# Design review: a minibinder for a Plenodomus YggU-like protein

The target is a YggU-like protein from Plenodomus.

Target sequence: MSFTAKLTPAIRSVRGSWHLHCHVKPGVDSSRNGISAVTEDAVKVCVAAQAKGGEANDAVLHVIRCALKARRDDVTIVRGLQSRVKIVAVSSLELGDIPTNSGVQRVKRSLLSASCTY

Starting binder: QEITFTPEEMAKVRRFLGLLRDHFERAEAAGVTFIEALREFDRNMPAEFLVSERLEEPIEVILTMVEEEARKLGSEDGYPGPMEEIERLLQ

Backbone model:
Amino acid sequence: MSFTAKLTPAIRSVRGSWHLHCHVKPGVDSSRNGISAVTEDAVKVCVAAQAKGGEANDAVLHVIRCALKARRDDVTIVRGLQSRVKIVAVSSLELGDIPTNSGVQRVKRSLLSASCTY
Amino acid sequence: QEITFTPEEMAKVRRFLGLLRDHFERAEAAGVTFIEALREFDRNMPAEFLVSERLEEPIEVILTMVEEEARKLGSEDGYPGPMEEIERLLQ
């Protein structure tokens, strides 16, 4: 059986929020902590935290929250708690009132701006 | 891109889909929405589906496809929803 992967967009508009398809690399040197790339199908995130005890999850949320200037309660992991592929939902008033196409581009620009130190 | 599974990987994907289908059947019977059911399924994901890098992304792609069908179902009468998508993938 071959499985043709429909590329899931890195940023999807989902009722009242945006979903980020994050690919997480844990255990990196602290100087590499942050968003390393935003591609068509992934927000690539490096975190110094190890992949254990929820530490990587908290680190990913921190990185995304800082990049989007979002409040703690506005960013959650909705899937992939035990996986390196995580779906992060962002629900912010600054993002939620924007038309879908503009909102996706604004989110993408904010993430790219945070990753420009690569 | 196209992913070609080994027979062993395909068996794991089919087992994953079977577990997901059974979970959705129980959730529907209990009056739990498919979106809530997906979150519960993710929290209790058997480790066998997480030990292979080759499976992590295809599994998340499947879950996203099923989530999209679940969200469509919420607004339309007679729409078969995520269960039909799971059955299609099992073929």
């Amino acid at each position: 059986m071959s499985f043709t992967a429909k590329l899931t967009p890195a940023i999807r508009s989902v009722r009242g929020s945006w979903h980020l398809h994050c690919h997480v690399k844990p255990g990196v040197d602290s100087s590499r902590n942050g968003i390393s790339a935003v591609t068509e199908d992934a927000v690539k995130v490096c975190v110094a935290a190890q992949a254990k005890g929820g530490e990587a999850n908290d680190a990913v949320l921190h990185v995304i929250r800082c990049a989007l200037k979002a409040r703690r309660d506005d960013v959650t992991i909705v899937r992939g708690l035990q996986s390196r592929v995580k779906i992060v939902a962002v629900s912010s008033l600054e993002l939620g009132d924007i038309p879908t196409n503009s909102g996706v581009q604004r989110v993408k620009r904010s993430l790219l701006s945070a990753s420009c130190t690569y | 891109q196209e992913i070609t599974f080994t027979p062993e990987e395909m068996a794991k994907v089919r087992r994953f889909l079977g577990l997901l289908r059974d979970h959705f059947e129980r959730a529907e019977a209990a009056g739990v929405t498919f979106i809530e059911a997906l979150r519960e399924f993710d929290r209790n994901m058997p480790a066998e589906f997480l030990v292979s890098e080759r499976l992590e992304e295809p599994i998340e792609v499947i879950l996203t496809m099923v989530e999209e069908e679940a969200r469509k179902l919420g607004s339309e009468d007679g729409y078969p929803g995520p269960m039909e998508e799971i059955e299609r993938l099992l073929q």

All structures and effects described here are computed predictions, plausible but not verified by experiment.

Variant 1. Introducing Thr64Gln is predicted to lower binding. The parent's Thr64, on helix 3, rests against target His21 and hydrogen bonds to target Arg79. Glutamine is also polar but longer, and may fit less well in this parent. The model cannot place the variant reliably, so its contacts are unknown.

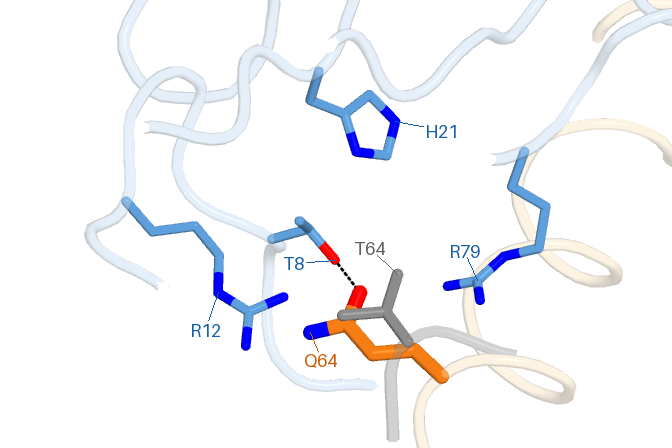
Thr64Gln near target Thr8, Arg12, His21 and Arg79, with the old side chain gray, the new one orange and target residues blue. Dashes in these pictures mark polar contacts in a single prediction; a bond that most other predictions lack is treated as absent in the text.

Variant 2. Compared with the parent, the binder carrying Gln1Met + Glu67Met shows a large loss of predicted affinity. Gln1 makes a backbone hydrogen bond to target Ala5, while Glu67 on helix 3 forms salt bridges with target Arg12 and Arg79. No dependable complex emerges. Losing the acid is the likelier cause, although neither mutation is tested alone.

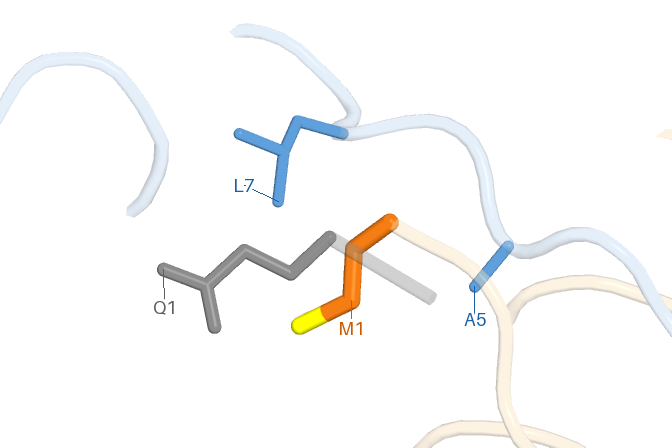
Gln1Met with target Ala5 and Leu7.

Variant 3. Here Asn44Ser + Glu60Trp + Ile62Met sharply lowers predicted binding. In the parent, Asn44 only grazes target Gln82, Ile62 contacts target Phe3, and Glu60 pairs with target Arg79 while lying across Val85 and Ile87. A bulky, neutral tryptophan cannot keep that salt bridge, but with the variant's placement uncertain, no single mutation can be blamed.

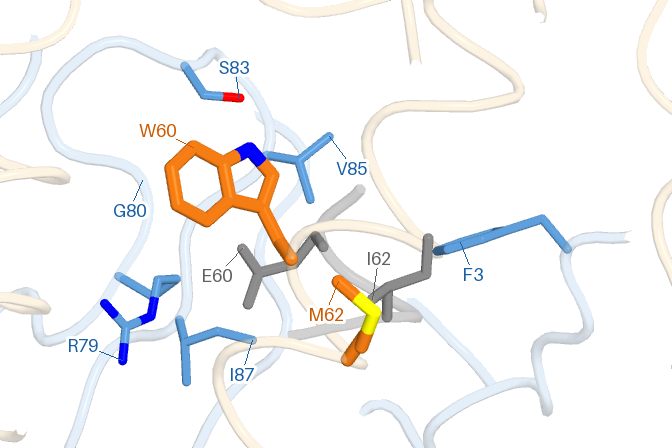
Glu60Trp and Ile62Met with target Phe3, Arg79, Gly80, Ser83, Val85 and Ile87.

Variant 4. Introducing Thr64Leu is expected to weaken binding. Leucine lacks the hydroxyl that threonine offers target Arg79, and the binding mode becomes uncertain. Since polar glutamine also falls short in this parent, size or shape may matter too.

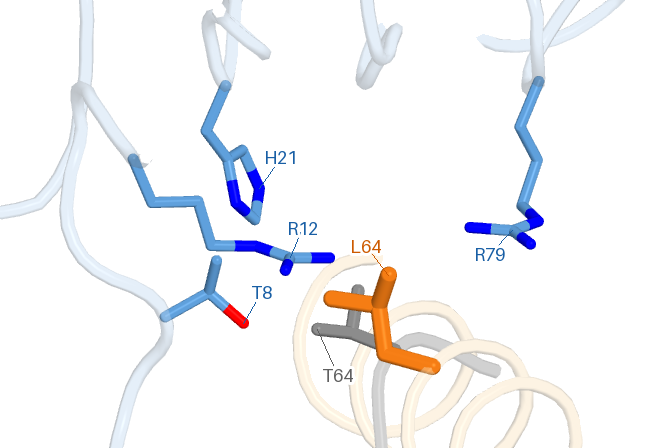
Thr64Leu with target Thr8, Arg12, His21 and Arg79.

Variant 5. Relative to the parent, the Ile62Asp binder loses much of its predicted affinity. Ile62 on helix 3 lies against target Phe3, and the model finds no convincing arrangement without it. A charge probably suits this hydrophobic spot poorly and may also disturb the binder's own packing.

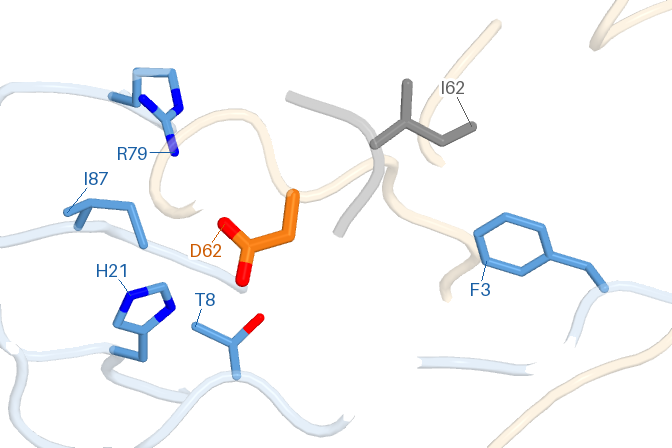
Ile62Asp, overlaid on the parent's pose, with target Phe3, Thr8, His21, Arg79 and Ile87.

Variant 6. Here Arg43Tyr greatly reduces modelled binding. Arg43 on helix 2 leans on target Leu81, and its backbone hydrogen bonds to target Gln82. A rigid ring may fit this target loop less well than a flexible chain, though the modelled complex is too uncertain to confirm it.

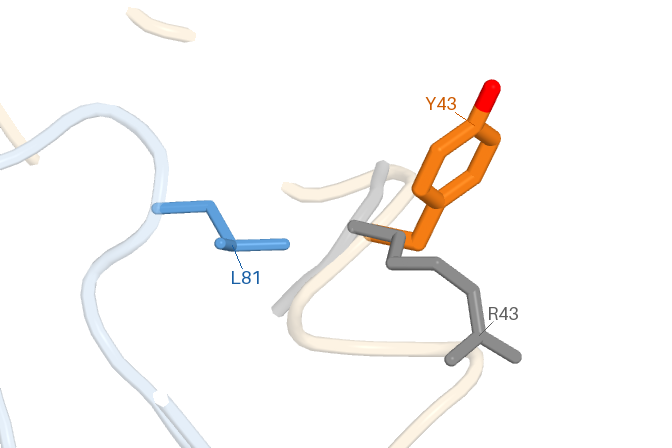
Arg43Tyr, overlaid on the parent's pose, with target Leu81.

Variant 7. Introducing Glu60Pro + Leu63Arg is predicted to cut binding severely. Both parent residues contact target Arg79, Glu60 through a salt bridge and Leu63 through packing. Proline removes the acid and could distort helix 3, while the new arginine would face a like charge. Either might explain why no reliable complex is found.

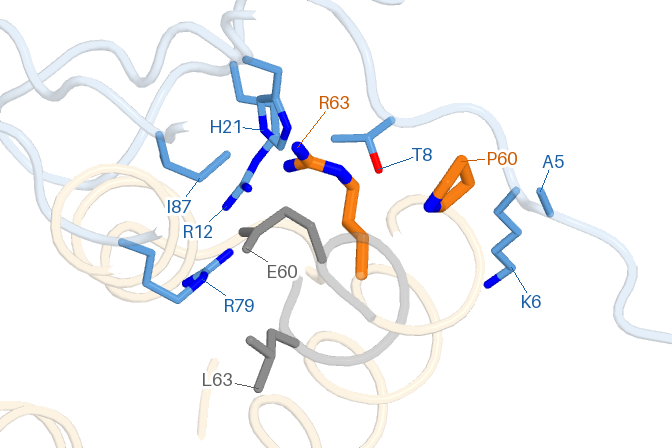
Glu60Pro and Leu63Arg, overlaid on the parent's pose, with target Ala5, Lys6, Thr8, Arg12, His21, Arg79 and Ile87.

Variant 8. Against the parent, the binder with Ile3Val + Leu63Gln shows a steep drop in computed affinity. Ile3, in the binder's strand, pairs with the backbone of target Phe3 and touches its side chain, while Leu63 lies along target Arg79. Both mutations reduce hydrophobic surface, a plausible cause, but the variant's contacts remain unresolved.

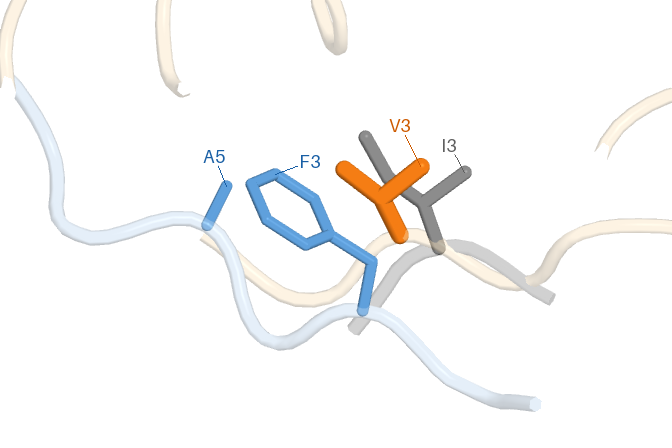
Ile3Val, overlaid on the parent's pose, with target Phe3 and Ala5.

Variant 9. Here Phe5Leu keeps predicted binding about steady. Like phenylalanine, leucine sits against target Phe3, and it adds a backbone hydrogen bond there. Binder Glu2 moves from target Ser2 to Thr4, and Gln1 loses its bond to target Ala5. Aromaticity seems dispensable at this strand position, but with no clear gain the starting design remains the parent.

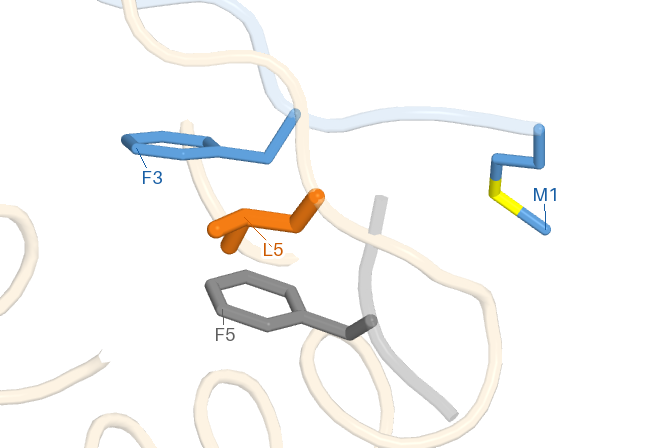
Phe5Leu with target Met1 and Phe3.

Variant 10. Introducing Asp42Tyr + Glu60Tyr + Thr64Tyr is expected to lower binding drastically. All of the replaced residues contact target Arg79, and Asp42 on helix 2 also hydrogen bonds to the backbone of target Gly80 and Leu81. The variant has no well-defined placement, perhaps because the rings both remove negative charge and crowd the site.

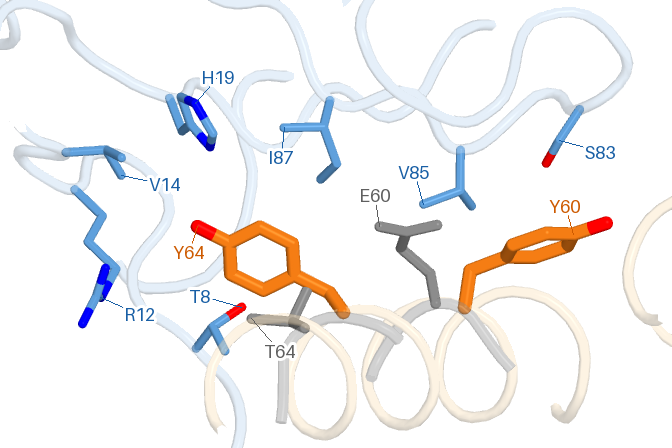
Thr64Tyr and Glu60Tyr with target Thr8, Arg12, Val14, His19, Ser83, Val85 and Ile87.

Variant 11. Compared with the parent, the binder carrying Glu25Leu gains predicted affinity. Position 25 on helix 1 has no lasting target contact before or after, so the effect is presumably indirect. The binder's strand shifts register: Ile3 replaces Gln1 as the backbone partner of target Ala5 and reaches target Leu7, while Glu2 moves from target Ser2 to Thr4. This variant becomes the parent.

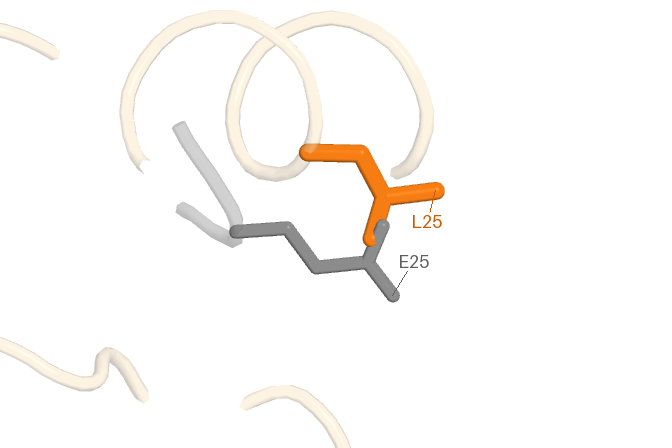
Glu25Leu, with no target residue close enough to draw.

Variant 12. Here Phe5Tyr + Asp42Glu strongly lowers predicted binding, and no trustworthy complex results. Tyrosine adds a hydroxyl where Phe5 meets target Phe3. Glutamate keeps the charge of Asp42 but may overshoot the backbone of target Gly80 and Leu81. The two effects cannot be separated.

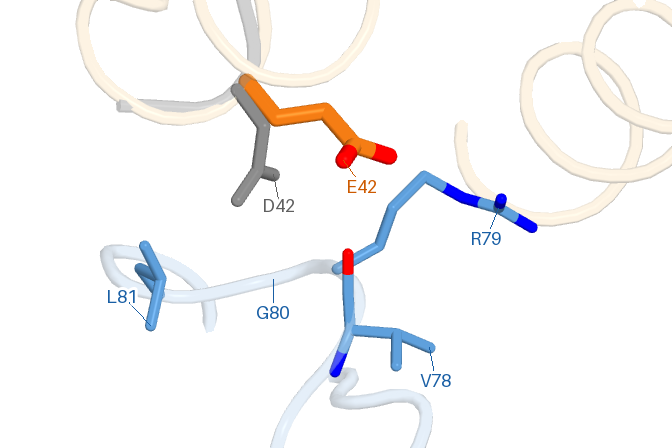
Asp42Glu, overlaid on the parent's pose, with target Val78, Arg79, Gly80 and Leu81.

Variant 13. Introducing Val66Ile + Glu68Asp is predicted to raise binding. On helix 3, Asp68 keeps the salt bridge that Glu68 makes with target Arg12, and position 66 stays off the interface. A shorter acid or better internal packing could help, but the contacts do not explain the gain. Both mutations are carried forward.

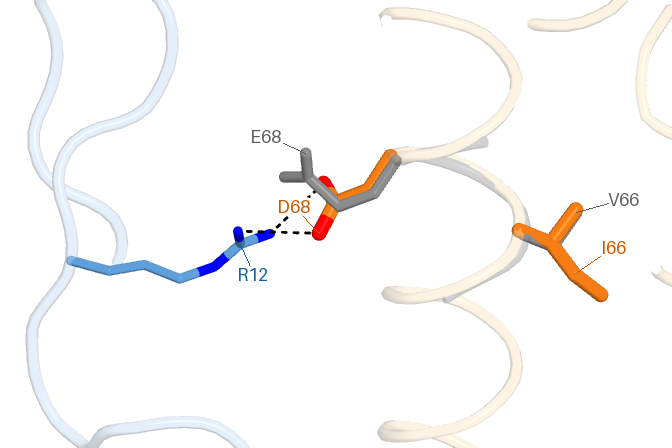
Glu68Asp and Val66Ile with target Arg12.

Variant 14. Relative to the parent, the Glu84Arg binder shows higher computed affinity. Neither side chain at this helix 4 position holds a contact with the target. Elsewhere, binder Arg71 is no longer close to target Arg15, which may relieve some repulsion. The mutation is kept.

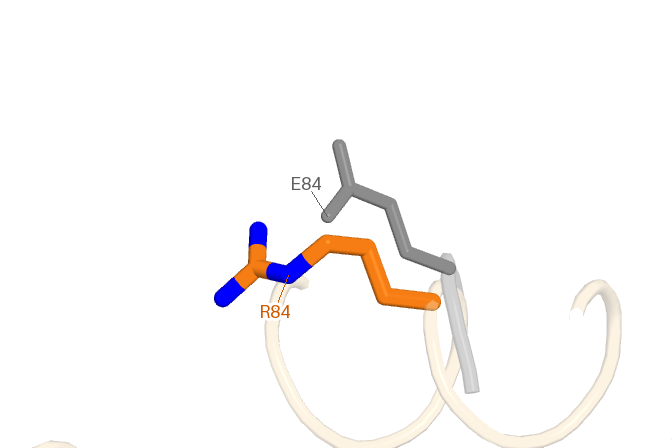
Glu84Arg, with no target residue within drawing range.

Variant 15. Here Thr33Ser + Pro58Lys + Thr64Gln raises predicted binding. Gln64 hydrogen bonds to both target Arg12 and Arg79, whereas threonine reaches only Arg79. Position 33, in a loop, and position 58 stay off the interface, though removing proline may regularize helix 3. Binder Thr4 and Phe5 gain hydrogen bonds to target Thr4 and Phe3, while Ile62 leaves target Phe3. Thr64Gln alone is unfavorable in variant 1, so its value may depend on the other mutations now present. All three join the parent.

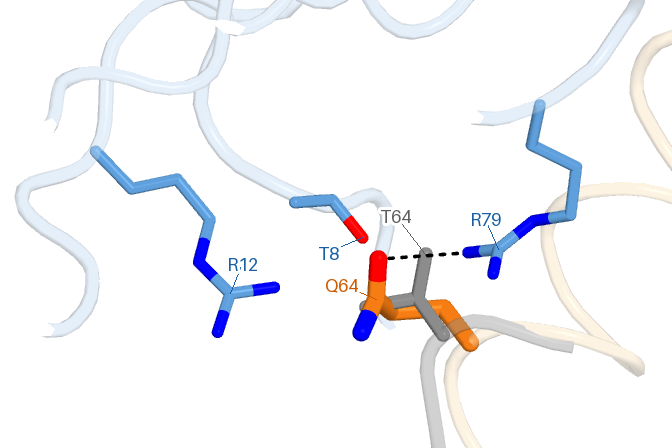
Thr64Gln with target Thr8, Arg12 and Arg79.

Variant 16. Introducing Pro7Phe + Glu53Gln + Glu56Leu is expected to weaken binding greatly. On helix 3, Glu53 hydrogen bonds to target His23 and rests on target Arg84, while Glu56 binds both the charge and the backbone of that arginine. Their neutral replacements only brush this patch. Phe7 loses proline's faint contact with target Met1, and the binder's strand slips toward its starting register. The lost acids are the likeliest cause, though not isolated.

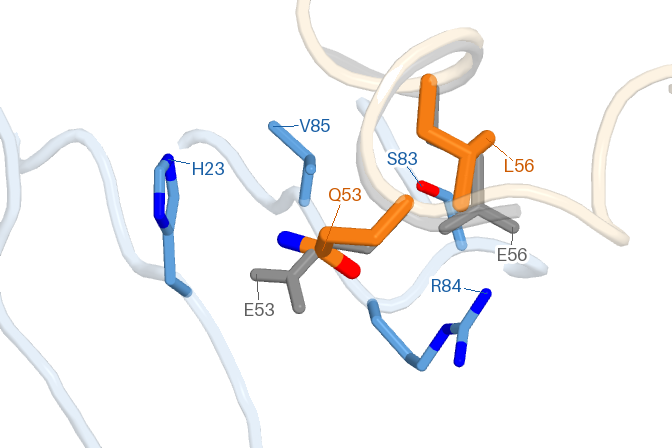
Glu56Leu and Glu53Gln with target His23, Ser83, Arg84 and Val85.

Variant 17. Against the parent, the binder with Gln1Leu loses predicted affinity. Gln1 makes a backbone hydrogen bond to target Leu7, whereas leucine only skims target Ala5, Lys6 and Leu7. Binder Glu2 and Thr4 also lose contacts with target Lys6 and Thr4, suggesting a looser strand that new contacts from Glu56 and Ile62 do not offset.

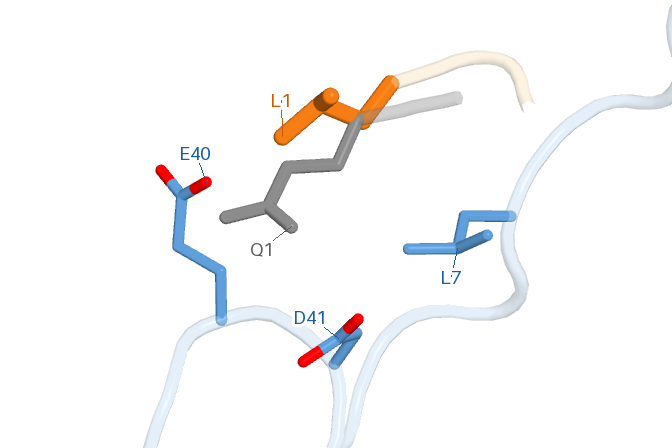
Gln1Leu with target Leu7, Glu40 and Asp41.

The best design is variant 15, which carries Glu25Leu + Thr33Ser + Pro58Lys + Thr64Gln + Val66Ile + Glu68Asp + Glu84Arg. Its interface is modelled with confidence, and its predicted binding is far better than that of the starting binder.

Final binder: QEITFTPEEMAKVRRFLGLLRDHFLRAEAAGVSFIEALREFDRNMPAEFLVSERLEEKIEVILQMIEDEARKLGSEDGYPGPMREIERLLQ

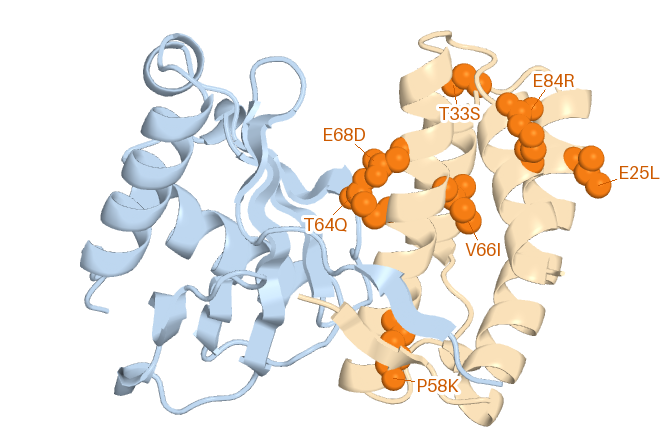
The final complex, with the target pale blue, the binder pale orange and side chains that differ from the start as orange spheres.

The predictions favor a binder that meets this target's arginines with acids: Glu60 and Glu67 for target Arg79, Asp68 for target Arg12, and Glu53 and Glu56 around target Arg84 and His23. Leu63 lies along target Arg79, and in the final background polar Gln64 links it to target Arg12. A short acid at binder position 42 and a flexible Arg43 hold the target's Gly80 to Gln82 loop.

They also favor pairing the binder's first five residues with the target's Phe3 to Leu7 stretch, with glutamine at position 1, isoleucine at 3 and a hydrophobic residue at 5. Binder Met10 and Leu89 help cover target Phe3. Positions away from the interface, such as 25 and 84, can improve predicted binding too.

The changes to avoid are a charge at binder position 62, tyrosine at 43, and leucine at 1 or 64. Neutralizing the interface acids, making position 63 polar or crowding target Arg79 with aromatic rings also looks unfavorable, although that evidence comes only from combined mutations.